Target, a bacterial DUF1643 domain-containing protein: MYRDAVISPCSRYRYSLTRKWGDGPQVLFVMLNPSTADATTDDRTIGRCISFADSWGFGSLVVGNLFAFRTPSPAELMSADEPVGPENDHWLEKLGEQASLTVAAWGNAGSYLGRAALVSPRLVRPHFLRLTSAGQPSHPLYVSGDTRPTPWEPQ

Starting nanobody (both chains numbered sequentially): QVQLVESGGGLVQAGGSLRLSCVVSGSLSGVAREGWYRQAPGKQRELVAAILIQIFDYYVDSVKGRFTISKDNAKKTVYLQMNSLKPEDTADYFCNLLRKPRRSSEVWGQGTQVTVSS

Predicted complex (target, then binder):
């Protein structure tokens, strides 16, 4: 399996994470923010995303985030001075152009600082797994493993 | 046990069209991807077109706008319509199924030769 990540020189931001295990197209997952996964290490969330993408026939995934700031802690994310990261919007656009399909999966916290509303209309071929009762795309860990992506109409 | 039989290859002049067919015998349950690969002499096999989970069509950039993948579930047949053919499209074309739950669960046909003359 090919593994890579784009991490800022200061190490505080992860702009992308890539996994490739087969031939075929790449899917982009856009989640809330990076936790502990890096170029060589997966966490439970990345493992779940790989399982979804593989079950749909993709050979590759890439992960972007509404906030590029690396933390497993929601409190740290909300106290960070620049949680988005200076290059994050550029990376989200670049990753969307390269992927065949985009899955939004950032959860209710995606409303923080208006990020979900700002990013959603810029996603390329956006999809979701499930919508929360608040209308946000659910995090992959809260969705049944047999779920298929549904096209999303950005507002 | 699943078997794939390709047909429709042949010799065609540049700018011409061909339609490849892949007849599937056996169960289609658990199929995540139906696809067409090609392999030119001295080159590695390349995924050219695919249908993923029956909702998404994939094409490699070199064939976008010229090739169309489709399927007929009643006939258990996967098609590749190839238009505006170029000499660079000359290759053996192989039908392939990727089955869940394992990536190593691939089924291959024997291939059909396409030759595009200039």
């Amino acid at each position: 399996m090919y593994r890579d990540a784009v991490i800022s020189p200061c190490s505080r931001y992860r702009y992308s994470l890539t996994r490739k295990w087969g031939d075929g197209p790449q899917v982009l997952f856009v989640m809330l923010n990076p936790s502990t996964a890096d170029a060589t290490t997966d966490d439970r969330t990345i493992g779940r995303c790989i399982s979804f993408a593989d079950s749909w026939g993709f050979g590759s995934l890439v992960v972007g985030n509404l906030f590029a700031f690396r933390t497993p802690s929601p409190a740290e994310l909300m106290s960070a001075d620049e949680p988005v990261g200076p290059e994050n919007d550029h990376w989200l656009e670049k990753l969307g152009e390269q992927a065949s399909l985009t899955v939004a999966a950032w959860g209710n916290a995606g409303s923080y600082l208006g990020r979900a509303a700002l990013v959603s209309p810029r996603l390329v071929r956006p999809h979701f797994l499930r919508l929360t009762s608040a209308g946000q795309p659910s995090h992959p860990l809260y969705v049944s493993g047999d779920t298929r992506p549904t096209p999303w109409e950005p507002q | 046990q699943v078997q794939l039989v390709e047909s429709g290859g042949g010799l065609v002049q540049a700018g011409g069209s061909l339609r490849l067919s892949c007849v599937v015998s056996g169960s289609l349950s658990g199929v995540a991807r139906e696809g067409w690969y090609r392999q030119a002499p001295g080159k590695q096999r390349e995924l050219v077109a695919a249908i993923l989970i029956q909702i998404f069509d994939y094409y490699v950039d070199s064939v976008k706008g010229r090739f169309t993948i489709s399927k007929d579930n009643a006939k258990k047949t996967v098609y590749l319509q190839m238009n505006s053919l170029k000499p660079e499209d000359t290759a053996d074309y192989f039908c392939n199924l990727l089955r869940k739950p394992r990536r190593s669960s691939e089924v291959w046909g024997q291939g059909t030769q396409v030759t595009v003359s200039s």

All structures and binding outcomes here were predicted by computation, and none was measured in an assay.

## Trial 1

Predicted binding for the Leu52Asp, Ile53Val, Phe56Ser variant was far weaker than for the starting design, and no reliable pose emerged. In the binder's CDR2, Leu52 had rested against the target's Pro25, Gly57 and Phe58, Ile53 against its Trp56 and Arg148, and Phe56 against its Pro25 and Ser100. Smaller or polar side chains probably covered this largely nonpolar surface poorly.

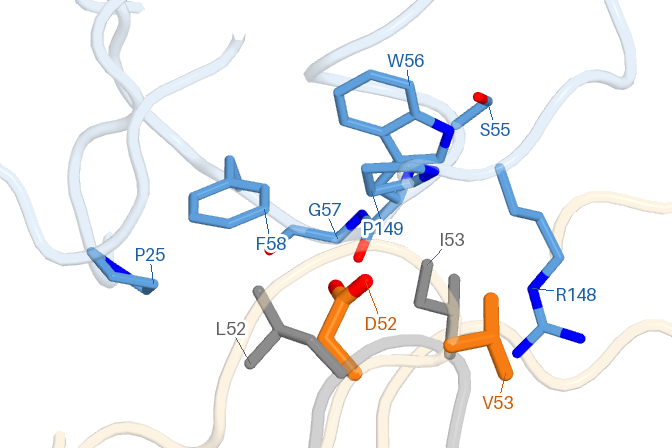
Leu52Asp and Ile53Val overlaid on the earlier pose near target Pro25, Trp56 and Phe58, with old side chains gray, new ones orange and target residues blue. Each close-up shows one of several predicted models, with close polar atoms joined by dashes; the text follows the consensus of the predictions, so the two can differ.

## Trial 2

With Gly30Asn, modelled binding was preserved. Neither residue at this CDR1 position made steady contact with the target, and the starting design remained the running best.

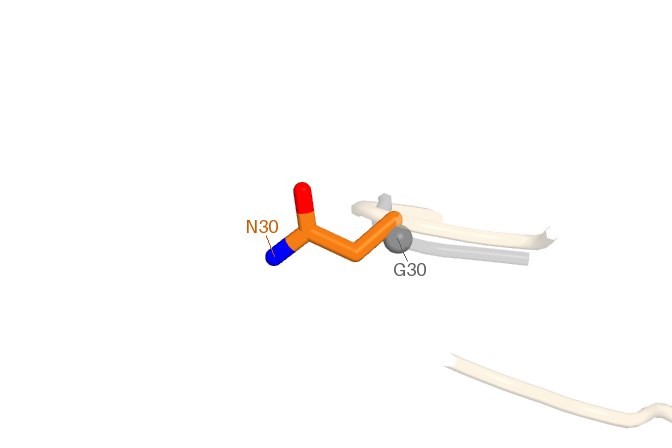
Gly30Asn, with no target residue close enough to draw.

## Trial 3

The predicted effect of Ile55Phe and Tyr58Glu was strongly unfavorable, and the complex could not be modelled with confidence. These CDR2 residues had each met a target proline: Ile55 touched Pro149 and Tyr58 touched Pro25. Glutamate is a poor partner for a proline ring, though the bulkier Phe55 may also have contributed.

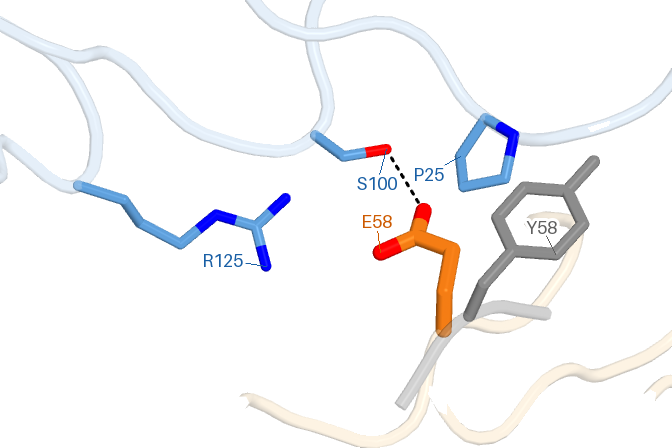
Tyr58Glu near target Pro25, Ser100 and Arg125.

## Trial 4

Computed binding for Leu52Met with Phe56Val was lower than for the running best. Met52 kept leucine's partners, while Val56 left the target's Pro25 for its Phe58. The binder's Lys100 even gained a salt bridge to target Asp54, so the contacts did not readily explain the decline.

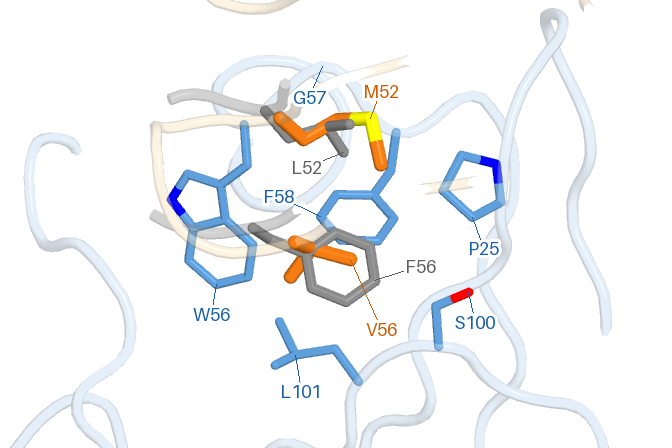
Leu52Met and Phe56Val near target Pro25, Phe58 and Ser100.

## Trial 5

Ile55Asp, Phe56Leu and Arg102Leu together left expected binding about the same and were not retained. Asp55 lost the target's Pro149, Leu56 traded its Pro25 for its Phe58, and Leu102, in CDR3, grazed its Asp54 where arginine had made no steady contact. The binder's Gln54 gained a hydrogen bond to the Pro149 backbone as Ile53 lost one to Arg148, so gains and losses may have cancelled.

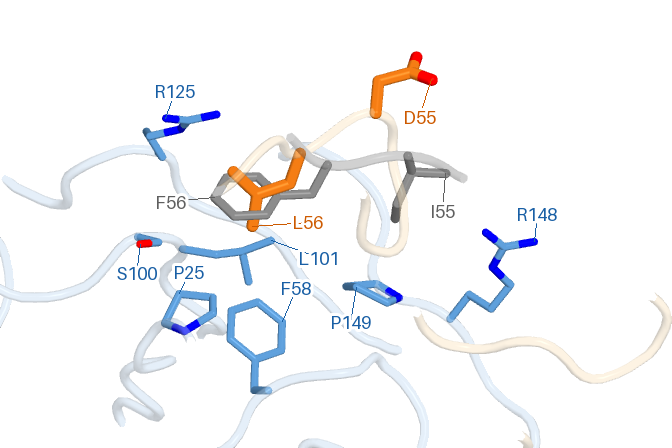
Phe56Leu and Ile55Asp near target Phe58, Ser100 and Pro149.

## Trial 6

Ile53Asp with Phe56Val had essentially no predicted effect and was not kept. Asp53 still lay against the target's Trp56, kept the backbone hydrogen bond to its Arg148 and added a salt bridge there, which may have offset the smaller nonpolar surface. Val56 moved onto target Phe58 and Leu101, while the binder's Arg33 lost its hydrogen bond to target Gly57.

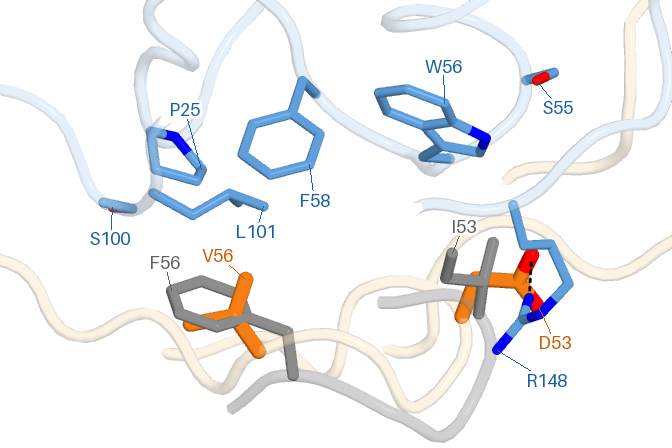
Ile53Asp and Phe56Val near target Trp56, Arg148 and Phe58.

## Trial 7

Modelled binding for Ala32Pro with Lys100Ser was higher than for the running best, and both were carried forward. In CDR1, Ala32 had only brushed the target, whereas Pro32 settled against its helical Ser55 and Trp56. In CDR3, Ser100 hydrogen-bonded to target Asp54, replacing lysine's contact with Ser55. The binder's Arg33 gained a salt bridge to Asp23 and its Pro101 reached Asp54 and Gly57, although Ile53 lost its backbone hydrogen bond. A stiffer CDR1 and a shorter polar side chain may have fitted the helix more closely, but their shares could not be separated.

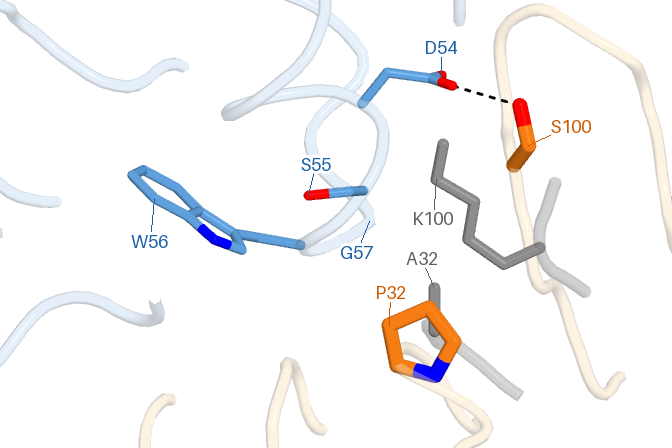
Ala32Pro and Lys100Ser beside target Asp54, Ser55 and Trp56.

## Trial 8

With Ile53Leu, predicted binding was greatly diminished. Leucine kept the target's Trp56 and Arg148 but lost its Pro149, which the binder's Ile55 picked up. Binder Pro32 also lost target Trp56, and binder Tyr58 lost target Gly24. The two side chains are the same size, which suggested that branching shape mattered here.

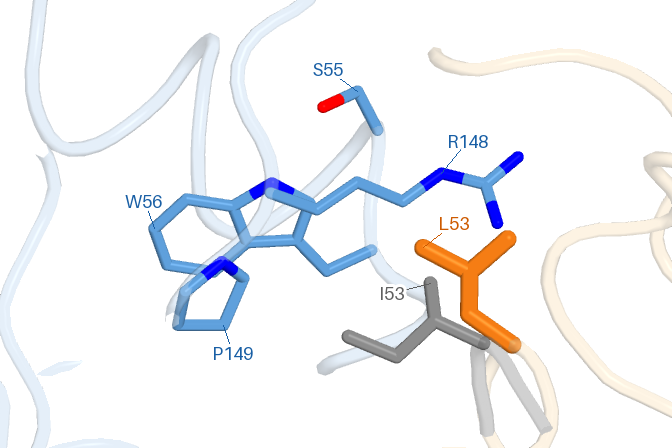
Ile53Leu near target Trp56, Arg148 and Pro149.

## Trial 9

The computed effect of Phe56Ile and Tyr58Asp was strongly unfavorable, with no dependable pose. Both original rings had touched the target's Pro25, and Tyr58 also covered its Gly24. Aliphatic residues at binder position 56 had been tolerated in trials 5 and 6, making the short, charged Asp58 the likelier cause.

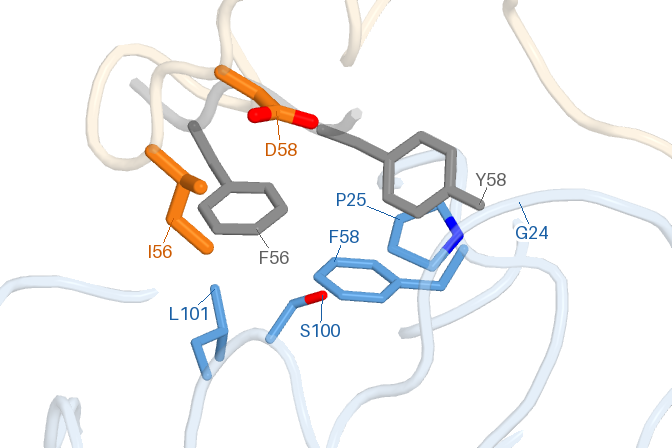
Phe56Ile and Tyr58Asp near target Gly24, Pro25 and Phe58.

## Trial 10

Predicted binding for Leu52Tyr was far lower than for the running best. Tyrosine met the same target residues, Pro25, Gly57 and Phe58, but the pose shifted. The binder's Arg33 lost both its salt bridge and its hydrogen bond to target Asp23, and new contacts, including an Arg103 salt bridge to target Asp54, did not compensate. The ring was probably too large for leucine's place.

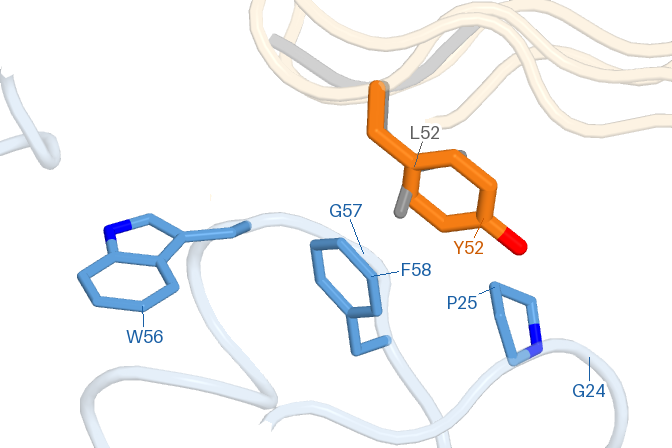
Leu52Tyr against target Pro25, Gly57 and Phe58.

## Trial 11

With Pro32Ser and Leu52Met, modelled binding was diminished. Ser32 kept the target's Ser55 but lost its Trp56, while Met52 again matched leucine's contacts. The binder's Ile53, Tyr58 and Pro101 each lost a partner, although Ile55 and Ser100 gained some. Either the missing proline ring or the more flexible methionine could have loosened the fit.

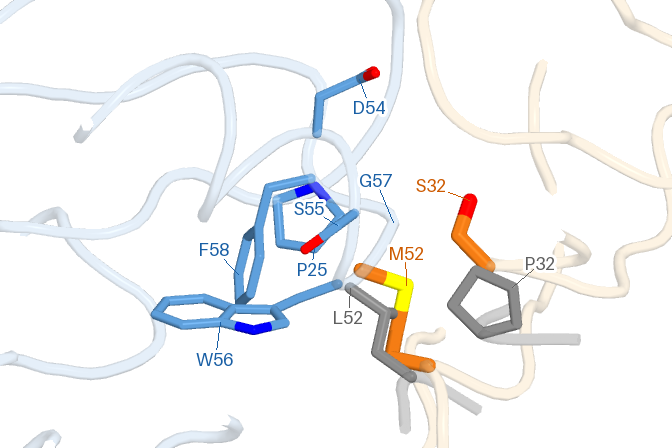
Pro32Ser and Leu52Met near target Ser55, Trp56 and Phe58.

## Trial 12

Pro32Met, Tyr58Phe and Arg102Gly had a strongly unfavorable predicted effect, leaving the binder's placement uncertain. Pro32 had sat on the target's helix and Tyr58 on its Gly24 and Pro25, while Arg102 had come to lie against its Trp21 and Asp54. With three interface positions altered, no single cause could be assigned.

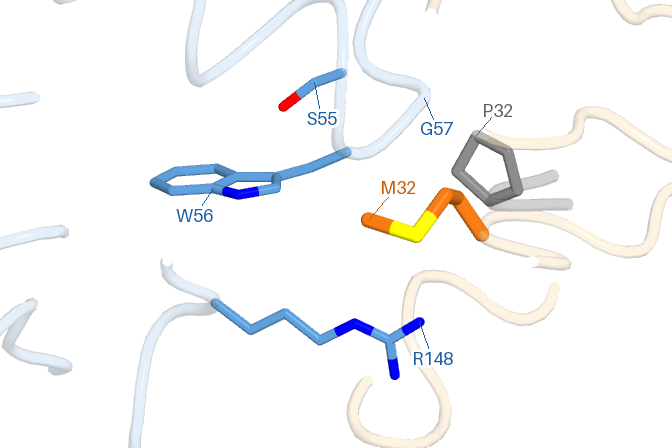
Pro32Met near target Ser55, Trp56 and Gly57.

## Trial 13

Computed binding for Arg102Leu was higher than for the running best, and the replacement was carried forward. Like arginine, leucine lay against the target's Trp21 and Asp54 and hydrogen-bonded to Asp54 through its backbone. The unchanged contacts did not explain the gain, though a compact nonpolar side chain may suit the tryptophan ring. This replacement had been part of the level result in trial 5, but with different neighbors and before this position reached Trp21.

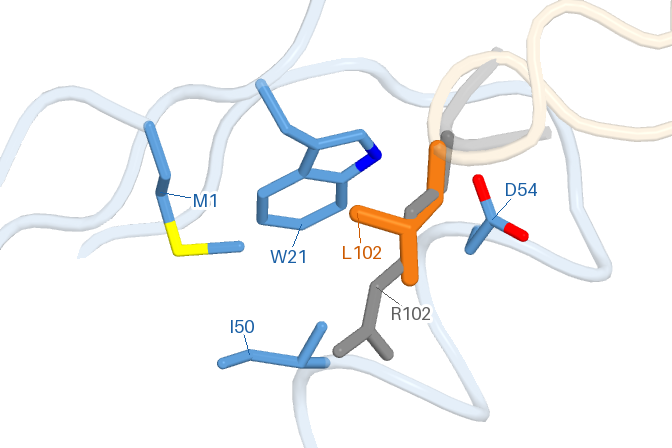
Arg102Leu beside target Trp21, Ile50 and Asp54.

## Trial 14

With Leu52Glu, Ile55Val and Tyr58Arg, expected binding fell sharply and no trustworthy pose was found. Ile55 had only skimmed the target's His127 and Pro149, whereas Leu52 and Tyr58 both rested on its Pro25. Two charges placed against that nonpolar ring were the more plausible cause.

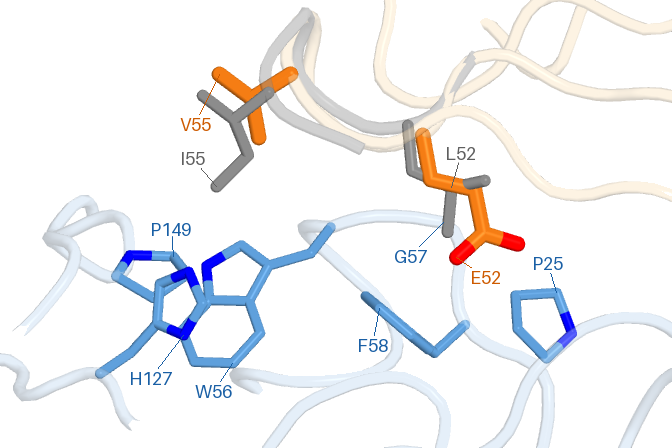
Leu52Glu and Ile55Val overlaid on the earlier pose near target Pro25, Phe58 and Pro149.

## Trial 15

The modelled effect of Arg99Leu and Pro101Ser, both in CDR3, was strongly unfavorable. Leu99 lost arginine's faint contact with target Asp54. Pro101 had lain on the target's Gly57 and Gly59, but serine merely brushed its Ser55. The salt bridge from binder Arg33 to target Asp23 also disappeared, suggesting that the disturbance spread beyond CDR3.

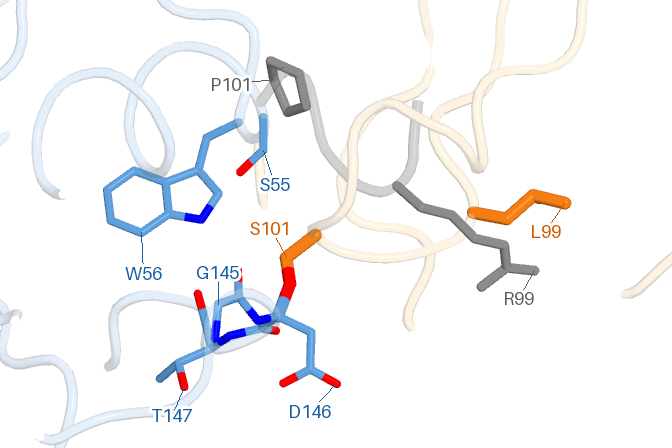
Pro101Ser and Arg99Leu, with the old binder overlaid on the new pose, near target Ser55, Trp56 and Asp146.

## Trial 16

Predicted binding for Ile53Leu with Pro101Arg was far lower than for the running best, with no credible pose. Ile53 had spanned the target's Trp56, Arg148 and Pro149, and Pro101 its Gly57 and Gly59. Ile53Leu alone had been very costly in trial 8, so this result said little about the arginine.

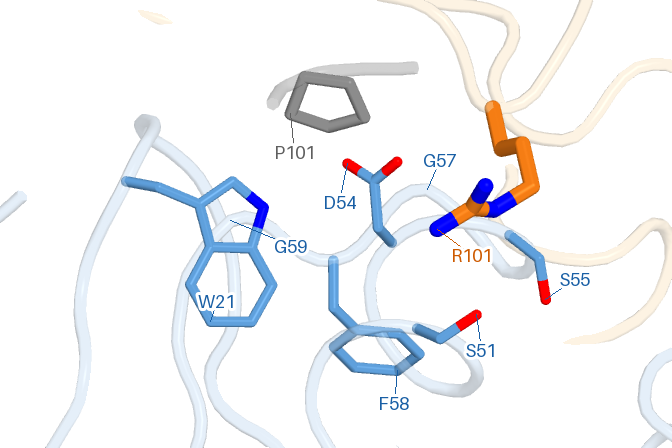
Pro101Arg overlaid on the earlier pose near target Trp21, Asp54 and Gly57.

## Trial 17

With Ile55Thr, Phe56Leu and Pro101Arg, predicted binding was enhanced, and all three were kept. Thr55 gave up isoleucine's marginal contacts, and Leu56 exchanged the target's Pro25 for its Phe58 while keeping its Ser100. Arg101 left the two target glycines to lie along Trp21, form a salt bridge with Asp23 and hydrogen-bond through its backbone to Asp54. The binder's Gly30 backbone also bonded to target Arg148. A long, positive side chain plausibly suited this aromatic and acidic patch, although it was never tested alone.

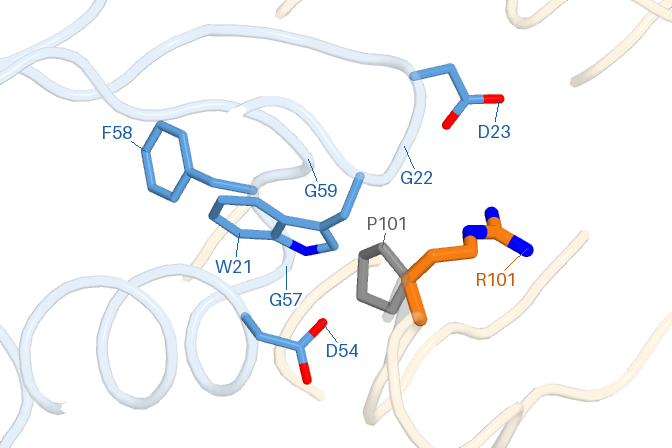
Pro101Arg near target Trp21, Asp23 and Asp54.

## Final design

The best design overall came from trial 17: QVQLVESGGGLVQAGGSLRLSCVVSGSLSGVPREGWYRQAPGKQRELVAAILIQTLDYYVDSVKGRFTISKDNAKKTVYLQMNSLKPEDTADYFCNLLRSRLRSSEVWGQGTQVTVSS

It carried Ala32Pro, Ile55Thr, Phe56Leu, Lys100Ser, Pro101Arg and Arg102Leu. Its interface was modelled with confidence, and its predicted binding was far stronger than that of the starting design.

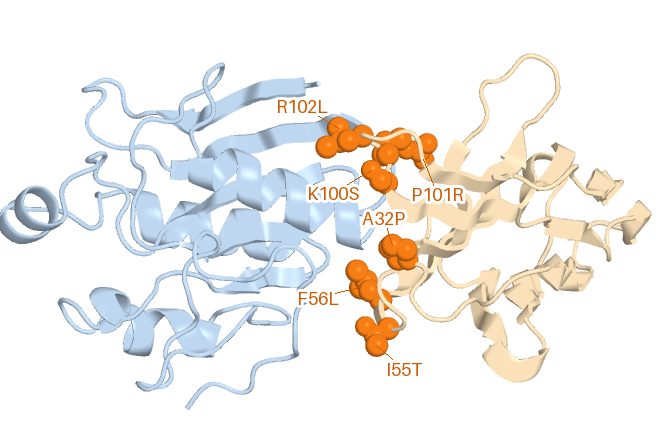
The final complex, with the target pale blue, the binder pale orange and side chains that differ from the start as orange spheres.

## What the target wants

The predictions favored closely fitted nonpolar side chains over the target's Pro25, Gly57, Phe58 and Trp56. These came from the binder's Leu52, Ile53 and Tyr58, with Pro32 against the helix. Binder position 56 accepted leucine, and position 55 did not need to be hydrophobic.

Around the target's Asp23, the predictions favored positive charge and hydrogen bonds, supplied by the binder's Arg33, Arg101 and framework Tyr37, with Leu47 alongside. At target Asp54 and Trp21, they favored the small hydrogen-bonding Ser100, the nonpolar Leu102 and backbone hydrogen bonds from CDR3.

The clearest replacements to avoid were Leu52Tyr and Ile53Leu, each strongly unfavorable alone in the models. Every variant with a charge or methionine at binder position 52, or without Tyr58, was also predicted to bind more weakly, though each carried other replacements too.